# A minibinder against DNA polymerase III subunit chi

The target was DNA polymerase III subunit chi from Alphaproteobacteria.

Target sequence: MKVRFYQLTSAPLGKVLPKLLEKIYEQRQRILVLCSNEETVQAFNEGLWTYRPTSFLPHGTSKEGDATNQPIWLSSKVEPLNGATVCVSIEPKKLEELSRFEVVVYLFESSRNAAFISLWQECQNKKIETVFWDQDVEGAWVEKVAAEVG

Starting binder: MEKAIEELKKGTLTEEQEQFVRFLIIWYIRYKKRVVEKAPTEEYLESELEYAEEIFNSKLEKILQ

A model of the two together, with the target as the first chain:
Amino acid sequence: MKVRFYQLTSAPLGKVLPKLLEKIYEQRQRILVLCSNEETVQAFNEGLWTYRPTSFLPHGTSKEGDATNQPIWLSSKVEPLNGATVCVSIEPKKLEELSRFEVVVYLFESSRNAAFISLWQECQNKKIETVFWDQDVEGAWVEKVAAEVG
Amino acid sequence: MEKAIEELKKGTLTEEQEQFVRFLIIWYIRYKKRVVEKAPTEEYLESELEYAEEIFNSKLEKILQ
Repeated sequence: MKVRFYQLTSAPLGKVLPKLLEKIYEQRQRILVLCSNEETVQAFNEGLWTYRPTSFLPHGTSKEGDATNQPIWLSSKVEPLNGATVCVSIEPKKLEELSRFEVVVYLFESSRNAAFISLWQECQNKKIETVFWDQDVEGAWVEKVAAEVG
Repeated sequence: MEKAIEELKKGTLTEEQEQFVRFLIIWYIRYKKRVVEKAPTEEYLESELEYAEEIFNSKLEKILQ
């Protein structure tokens, strides 16, 4: 299991998530997007339909069904019905619940980072391969070393 | 669409490529259905269907690489 942290300082989650998903999709990986509740699932589902200018992102939820034909599956439950090996979690889900994934990505805003920083510390204590990305004032991704996190 | 079907018929694609071509086809059908249902004008509909075809072809080419 590899874990990656993306802390959003300047760019909104709704703009960043589609770009991240597109990058992973283009590597021919299947994705579970894990949200806190069904309301958030449907908000991101709709947002992915309208995202432009660079995205054509096949995706679905339990509302659409047919999970095996959805390379991007959005859910409030850890149920990779589409065969996802990558989990993009906007919810600070415990590492134990995500152990089935080859790659776990936590995507979160700095304003609510406390639980995600705790998850990062747990990854360090368990010596899990991790990378922590933060944004500079211009929105560029900057890798943080362990001493710089938290 | 017809190019994607031709590539599937050739049998030269990897299992991974075939899977992603199938994802793309299913999504293209769903996208066009949504555009038809939500289009406020004929001009919007025509523009969105042209966009969908362009993106489909672009994504197909990436899969075939």

Every structure and binding effect described here was predicted by computation rather than measured.

## Binder helices 2 and 3

The first step evaluated Y44E, which was predicted to bind more strongly than its parent, the starting design. Neither side chain at this helix 3 position touched the target steadily, and binder Q19 lost its hydrogen bond to target R30, so the contacts did not explain the gain. Y44E was carried forward, each improved design becoming the parent for what followed.

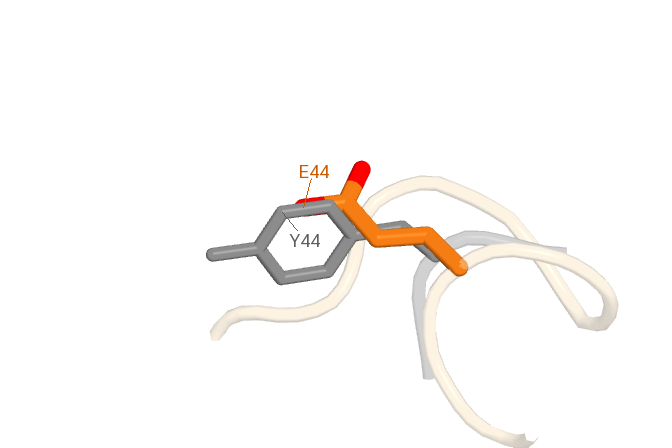
Y44E, with no target residue near enough to draw; close-ups show old side chains in gray, new ones in orange and target residues in blue. In every panel, a dashed line is a polar contact in that particular model; a bond that most other predictions lack is treated as absent in the text.

For F23R+Y28D+K59Y, the predicted verdict was far worse binding, with no reliable placement on the target. In the parent, F23 had lain against target R30, N69 and P71, Y28 against target F56, and K59 had paired with target E22. Charge repulsion from target R30 and lost aromatic packing were plausible causes, but could not be separated.

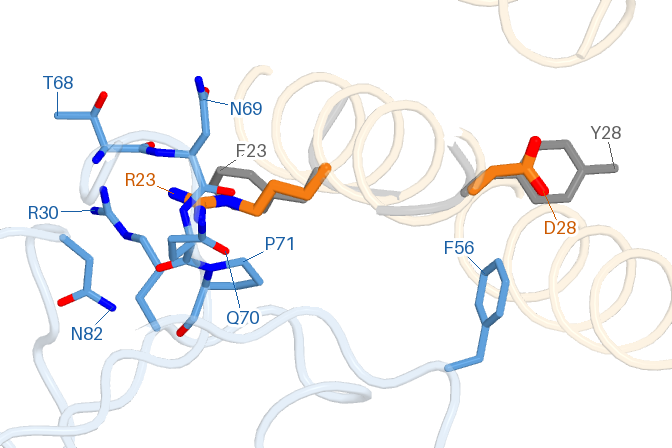
F23R and Y28D laid onto the parent's pose, with target R30, F56, N69 and P71.

I26S, in helix 2, was a predicted regression from the parent. The isoleucine had rested on target N69, whereas serine made no lasting contact, probably being too short to cover that loop residue.

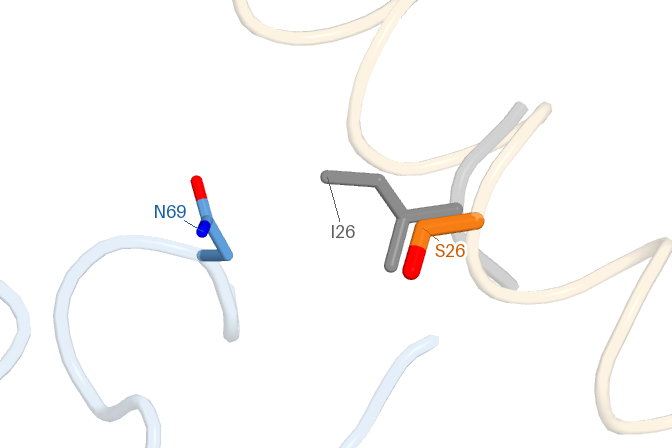
I26S beside target N69.

Built from the same parent, F23E+Y51S was the stronger binder in prediction and was kept. E23 preserved the phenylalanine's packing on target N69 and P71 and added a salt bridge to target R30. In helix 3, S51 gave up the tyrosine's contacts with target R52 and S55.

The binder also shifted: its Q19 gained hydrogen bonds to target N69 and the T68 backbone, and its R22 gained one to N69, while its E16 and F20 lost some packing. The new charge pair was an appealing explanation, though neither substitution was tried alone.

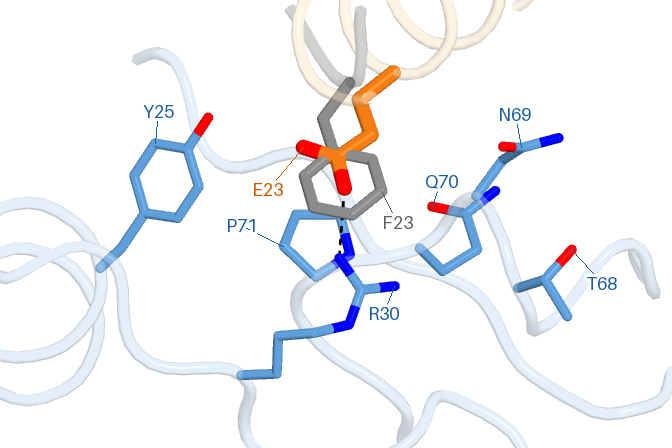
F23E with target R30, N69 and P71.

## Around target W49 and R30

Y31R came next and was predicted to bind more strongly than the parent. The tyrosine in helix 2 had simply packed against target W49. Arginine kept that contact and added hydrogen bonds to the backbone of target W49 and P53. Its long chain can lie along an indole ring while its tip donates to carbonyl oxygens, which probably accounted for the gain. R31 was retained.

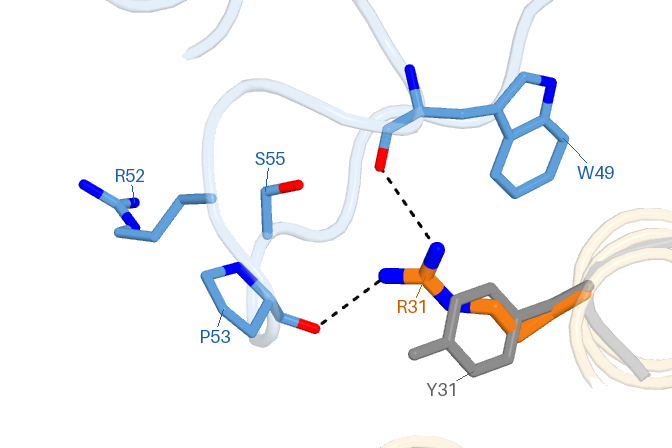
Y31R with target W49, R52, P53 and S55.

Predicted binding worsened sharply with E23Q+R31F, and no dependable pose emerged. Glutamine lacks the charge that had paired E23 with target R30, and phenylalanine cannot donate R31's hydrogen bonds. Either loss could have contributed.

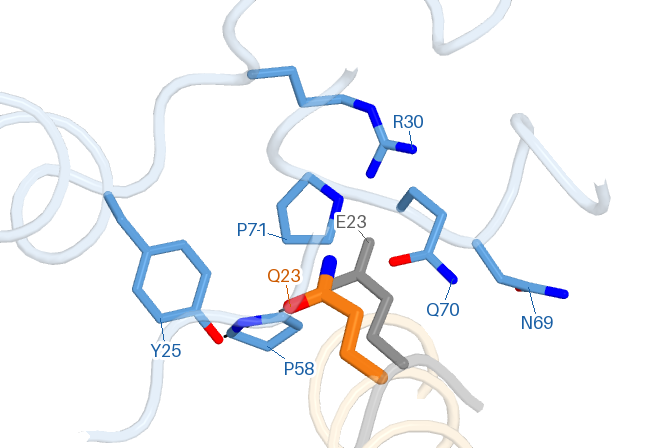
E23Q with target R30, N69 and P71.

E23R+R31T marked a large predicted regression, again without a trustworthy pose. It put a positive charge where glutamate had met target R30, and left position 31 with a side chain probably too short to reach the target backbone.

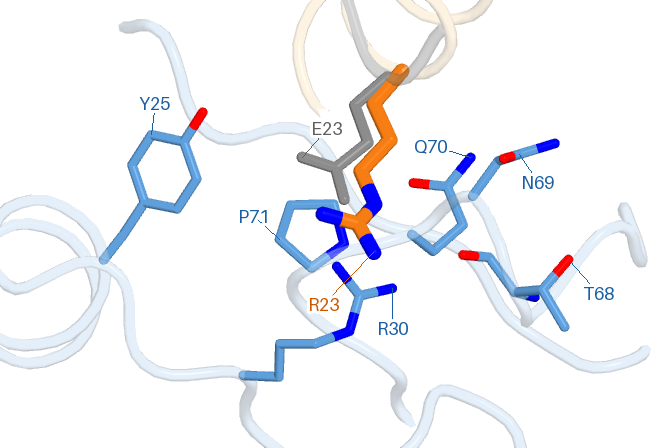
E23R laid onto the parent's pose, with target R30, N69 and P71.

The F20Y+E23Y+W27N variant was computed to be a far weaker binder than the parent. In a shifted pose, Y20 traded the phenylalanine's contact with target R28 for target Y25, F56 and P58, and Y23 packed broadly but had no salt bridge. N27 touched only target W49, where tryptophan had also covered F56 and P58. Binder Q19 lost its hydrogen bonds too. The new aromatic contacts apparently could not make up for these losses.

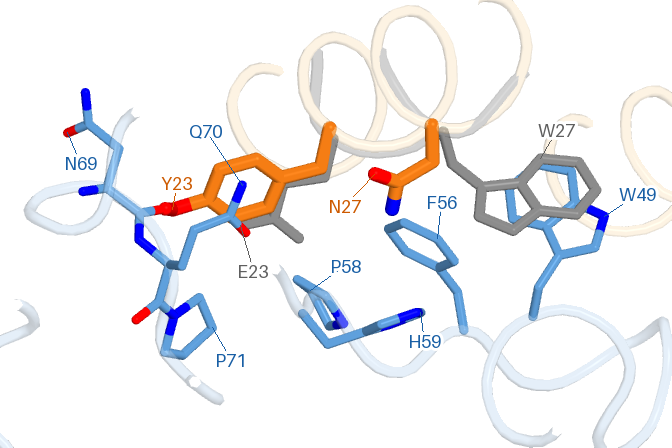
E23Y and W27N, the old binder laid onto the new pose, with target W49, F56, P58, N69 and P71.

When R31Q+R34K was evaluated, it was predicted to bind far more weakly. K34, in helix 2, reproduced the arginine's salt bridge to target E46 and its packing on W49. Q31 still lay on target W49 but lost both backbone hydrogen bonds, making it the likelier cause, although it was not tested alone.

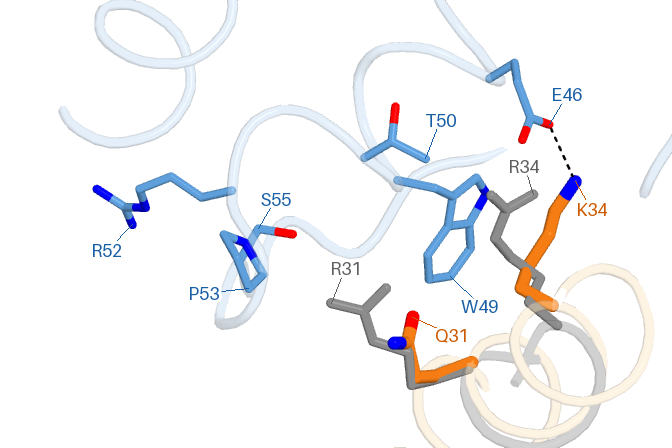
R31Q and R34K with target E46, W49, T50 and P53.

With R34F, predicted binding held about steady, and the parent stayed in place. The ring replaced the salt bridge with packing against target E46, W49 and T50, while binder R31 lost its bond to the target P53 backbone. The salt bridge therefore seemed dispensable, at least when a ring covered this target helix.

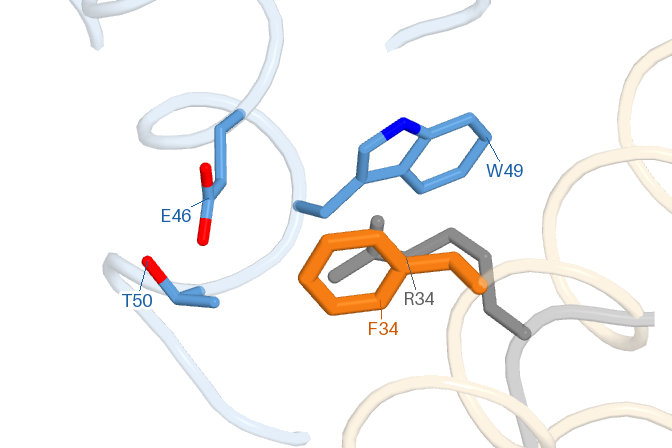
R34F with target E46, W49 and T50.

W27N on its own was a large step back in the predictions. Asparagine still touched target W49, F56 and P58, as the tryptophan had, so the list of partners hid the cost. A small polar amide presumably buried much less of this hydrophobic patch than an indole. Nearby, binder R31 exchanged its backbone bond to target W49 for one to S55, and binder R22 stopped packing on target N69.

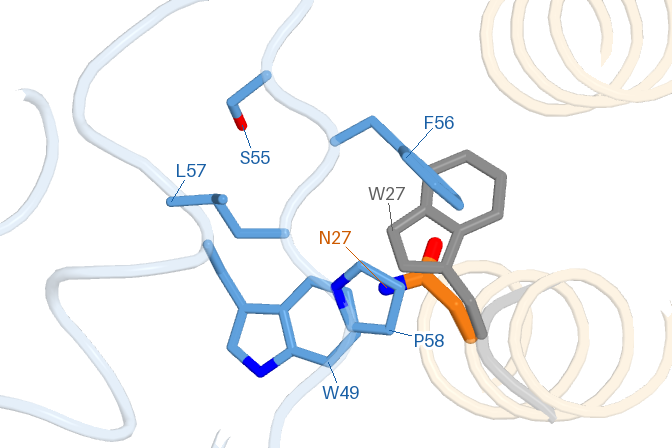
W27N with target W49, S55, F56, L57 and P58.

Made from the same parent, E23W+W27N+R34D was far weaker in prediction and could not be placed with confidence. W27N alone had already been very costly. This variant also removed the salt bridge to target R30 and put an acid where arginine had paired with target E46.

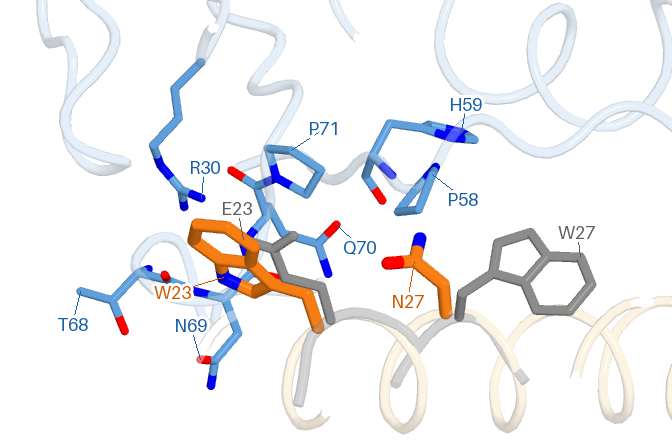
E23W and W27N laid onto the parent's pose, with target R30, P58, N69 and P71.

R31Y+R34L was predicted to bind much more weakly than the parent. Both new residues packed on target W49, but Y31 kept only the backbone bond to target P53, and L34 lost the link to target E46. Binder I55 also came off target F56. New bonds from binder R30 to target H59 and E64 did not compensate. The result fitted the earlier preference for arginine over tyrosine at 31, though leucine may have shared the blame.

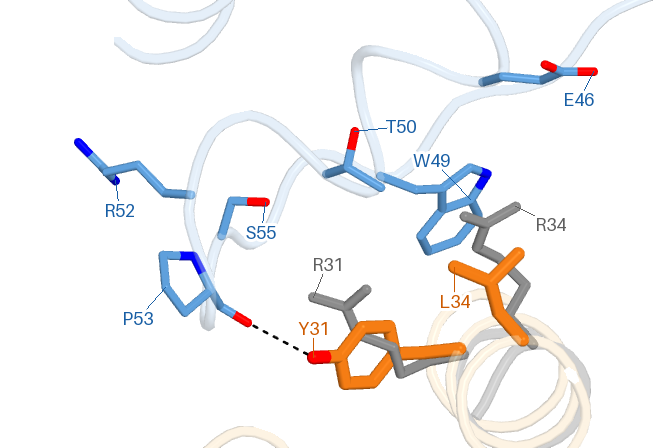
R31Y and R34L with target E46, W49, T50 and P53.

The computed verdict on E23D+R30M+R34G was far worse binding, with no credible pose. Aspartate kept the charge at 23 but with a shorter reach. Methionine replaced the binder arginine that had rested on target W49 and E64, and glycine removed the side chain facing target E46 and may have loosened the helix. Their separate effects were unresolved.

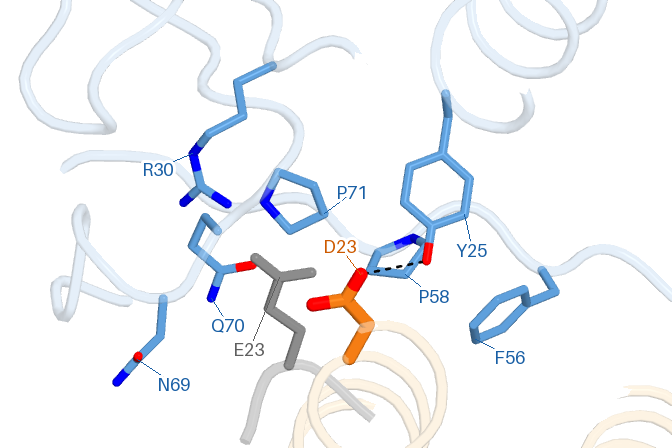
E23D with target R30, N69 and P71.

## The target loops from P53 to N69

R34F+E48I+S51Y was a predicted improvement and became the parent. F34 again traded the salt bridge for packing on target E46, W49 and T50. In helix 3, I48 grazed target P53, where glutamate had made no stable contact, and the restored Y51 lay against target P53 and T54, where serine had only brushed T54. Binder F20 moved from target R28 to F56. Since R34F alone had changed little, the gain probably involved the added cover over this loop, perhaps in concert with F34.

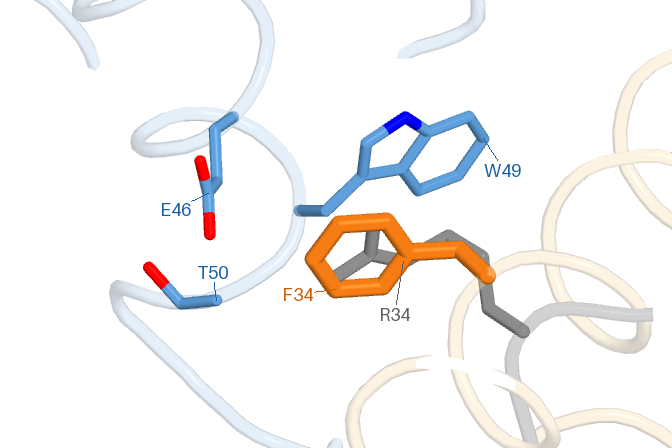
R34F with target E46, W49 and T50.

From this new parent came R30S+Y51L+K59M, the weaker binder by prediction. L51 and M59 kept their predecessors' packing partners, target P53 and T54 for the first and F56 for the second. S30 still touched target W49 but lost the arginine's packing on target E64 and its hydrogen bonds to the E64 and G65 backbone. Binder R31 also lost its bond to target P53, while binder K38 gained a salt bridge to target E46. The shortened side chain at 30 was the most visible suspect, though not an isolated one.

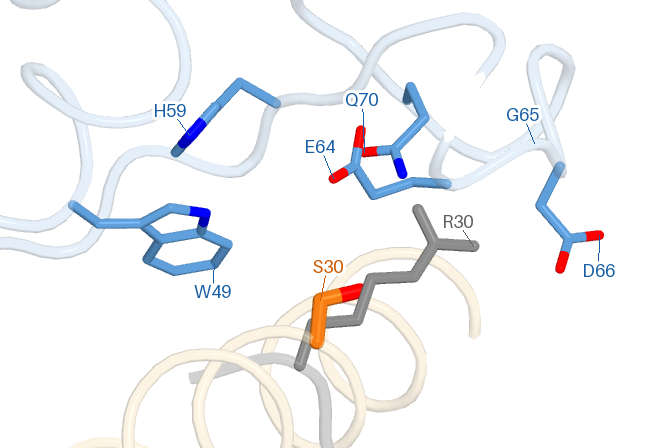
R30S with target W49, H59, E64 and G65.

R22K, in helix 2, was predicted to bind about as strongly as the parent and was not adopted. Arginine had packed and hydrogen-bonded against target N69, whereas lysine scarcely reached it, suggesting that this contact contributed little.

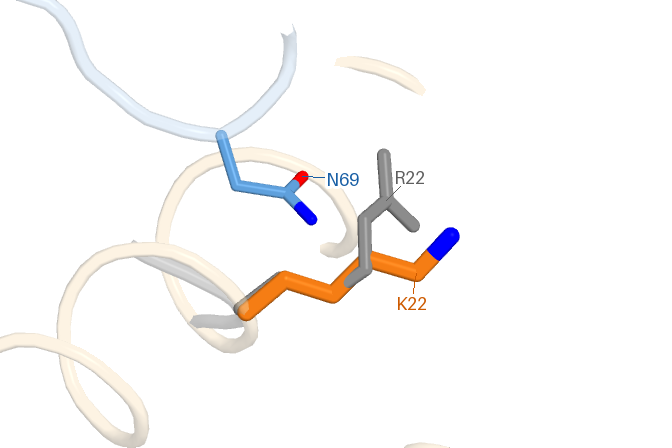
R22K beside target N69.

## The interface as a whole

The best design came from the R34F+E48I+S51Y step and differed from the start by F23E+Y31R+R34F+Y44E+E48I. It had a confidently modelled interface and was predicted to bind far better than the starting binder.

Final binder: MEKAIEELKKGTLTEEQEQFVRELIIWYIRRKKFVVEKAPTEEELESILEYAEEIFNSKLEKILQ

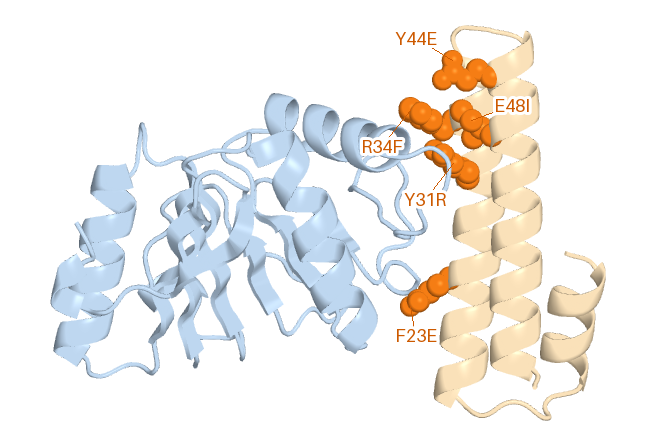
The final complex, with the target pale blue, the binder pale orange and side chains that differ from the start as orange spheres.

The predictions favored a binder whose helix 2 combined hydrophobic cover with well-placed polar groups. The clearest preferences, each from a single substitution, were tryptophan at 27 over target W49, F56 and P58, arginine at 31 reaching the target W49 and P53 backbone, and isoleucine rather than serine at 26 against target N69.

Combined substitutions also pointed, less firmly, to glutamate at binder position 23 opposite target R30, arginine at binder position 30 reaching the target E64 and G65 backbone, and tyrosine at 51 over target P53 and T54. Binder F20, L24, I55 and K59 surrounded target F56 in the final model. There was latitude at binder position 34, which took arginine or phenylalanine, and at 22, which took arginine or lysine.

The predictions argued against small polar residues at binder positions 26 and 27, and against giving up E23 or R31: every variant that replaced either fared far worse, although always alongside other substitutions.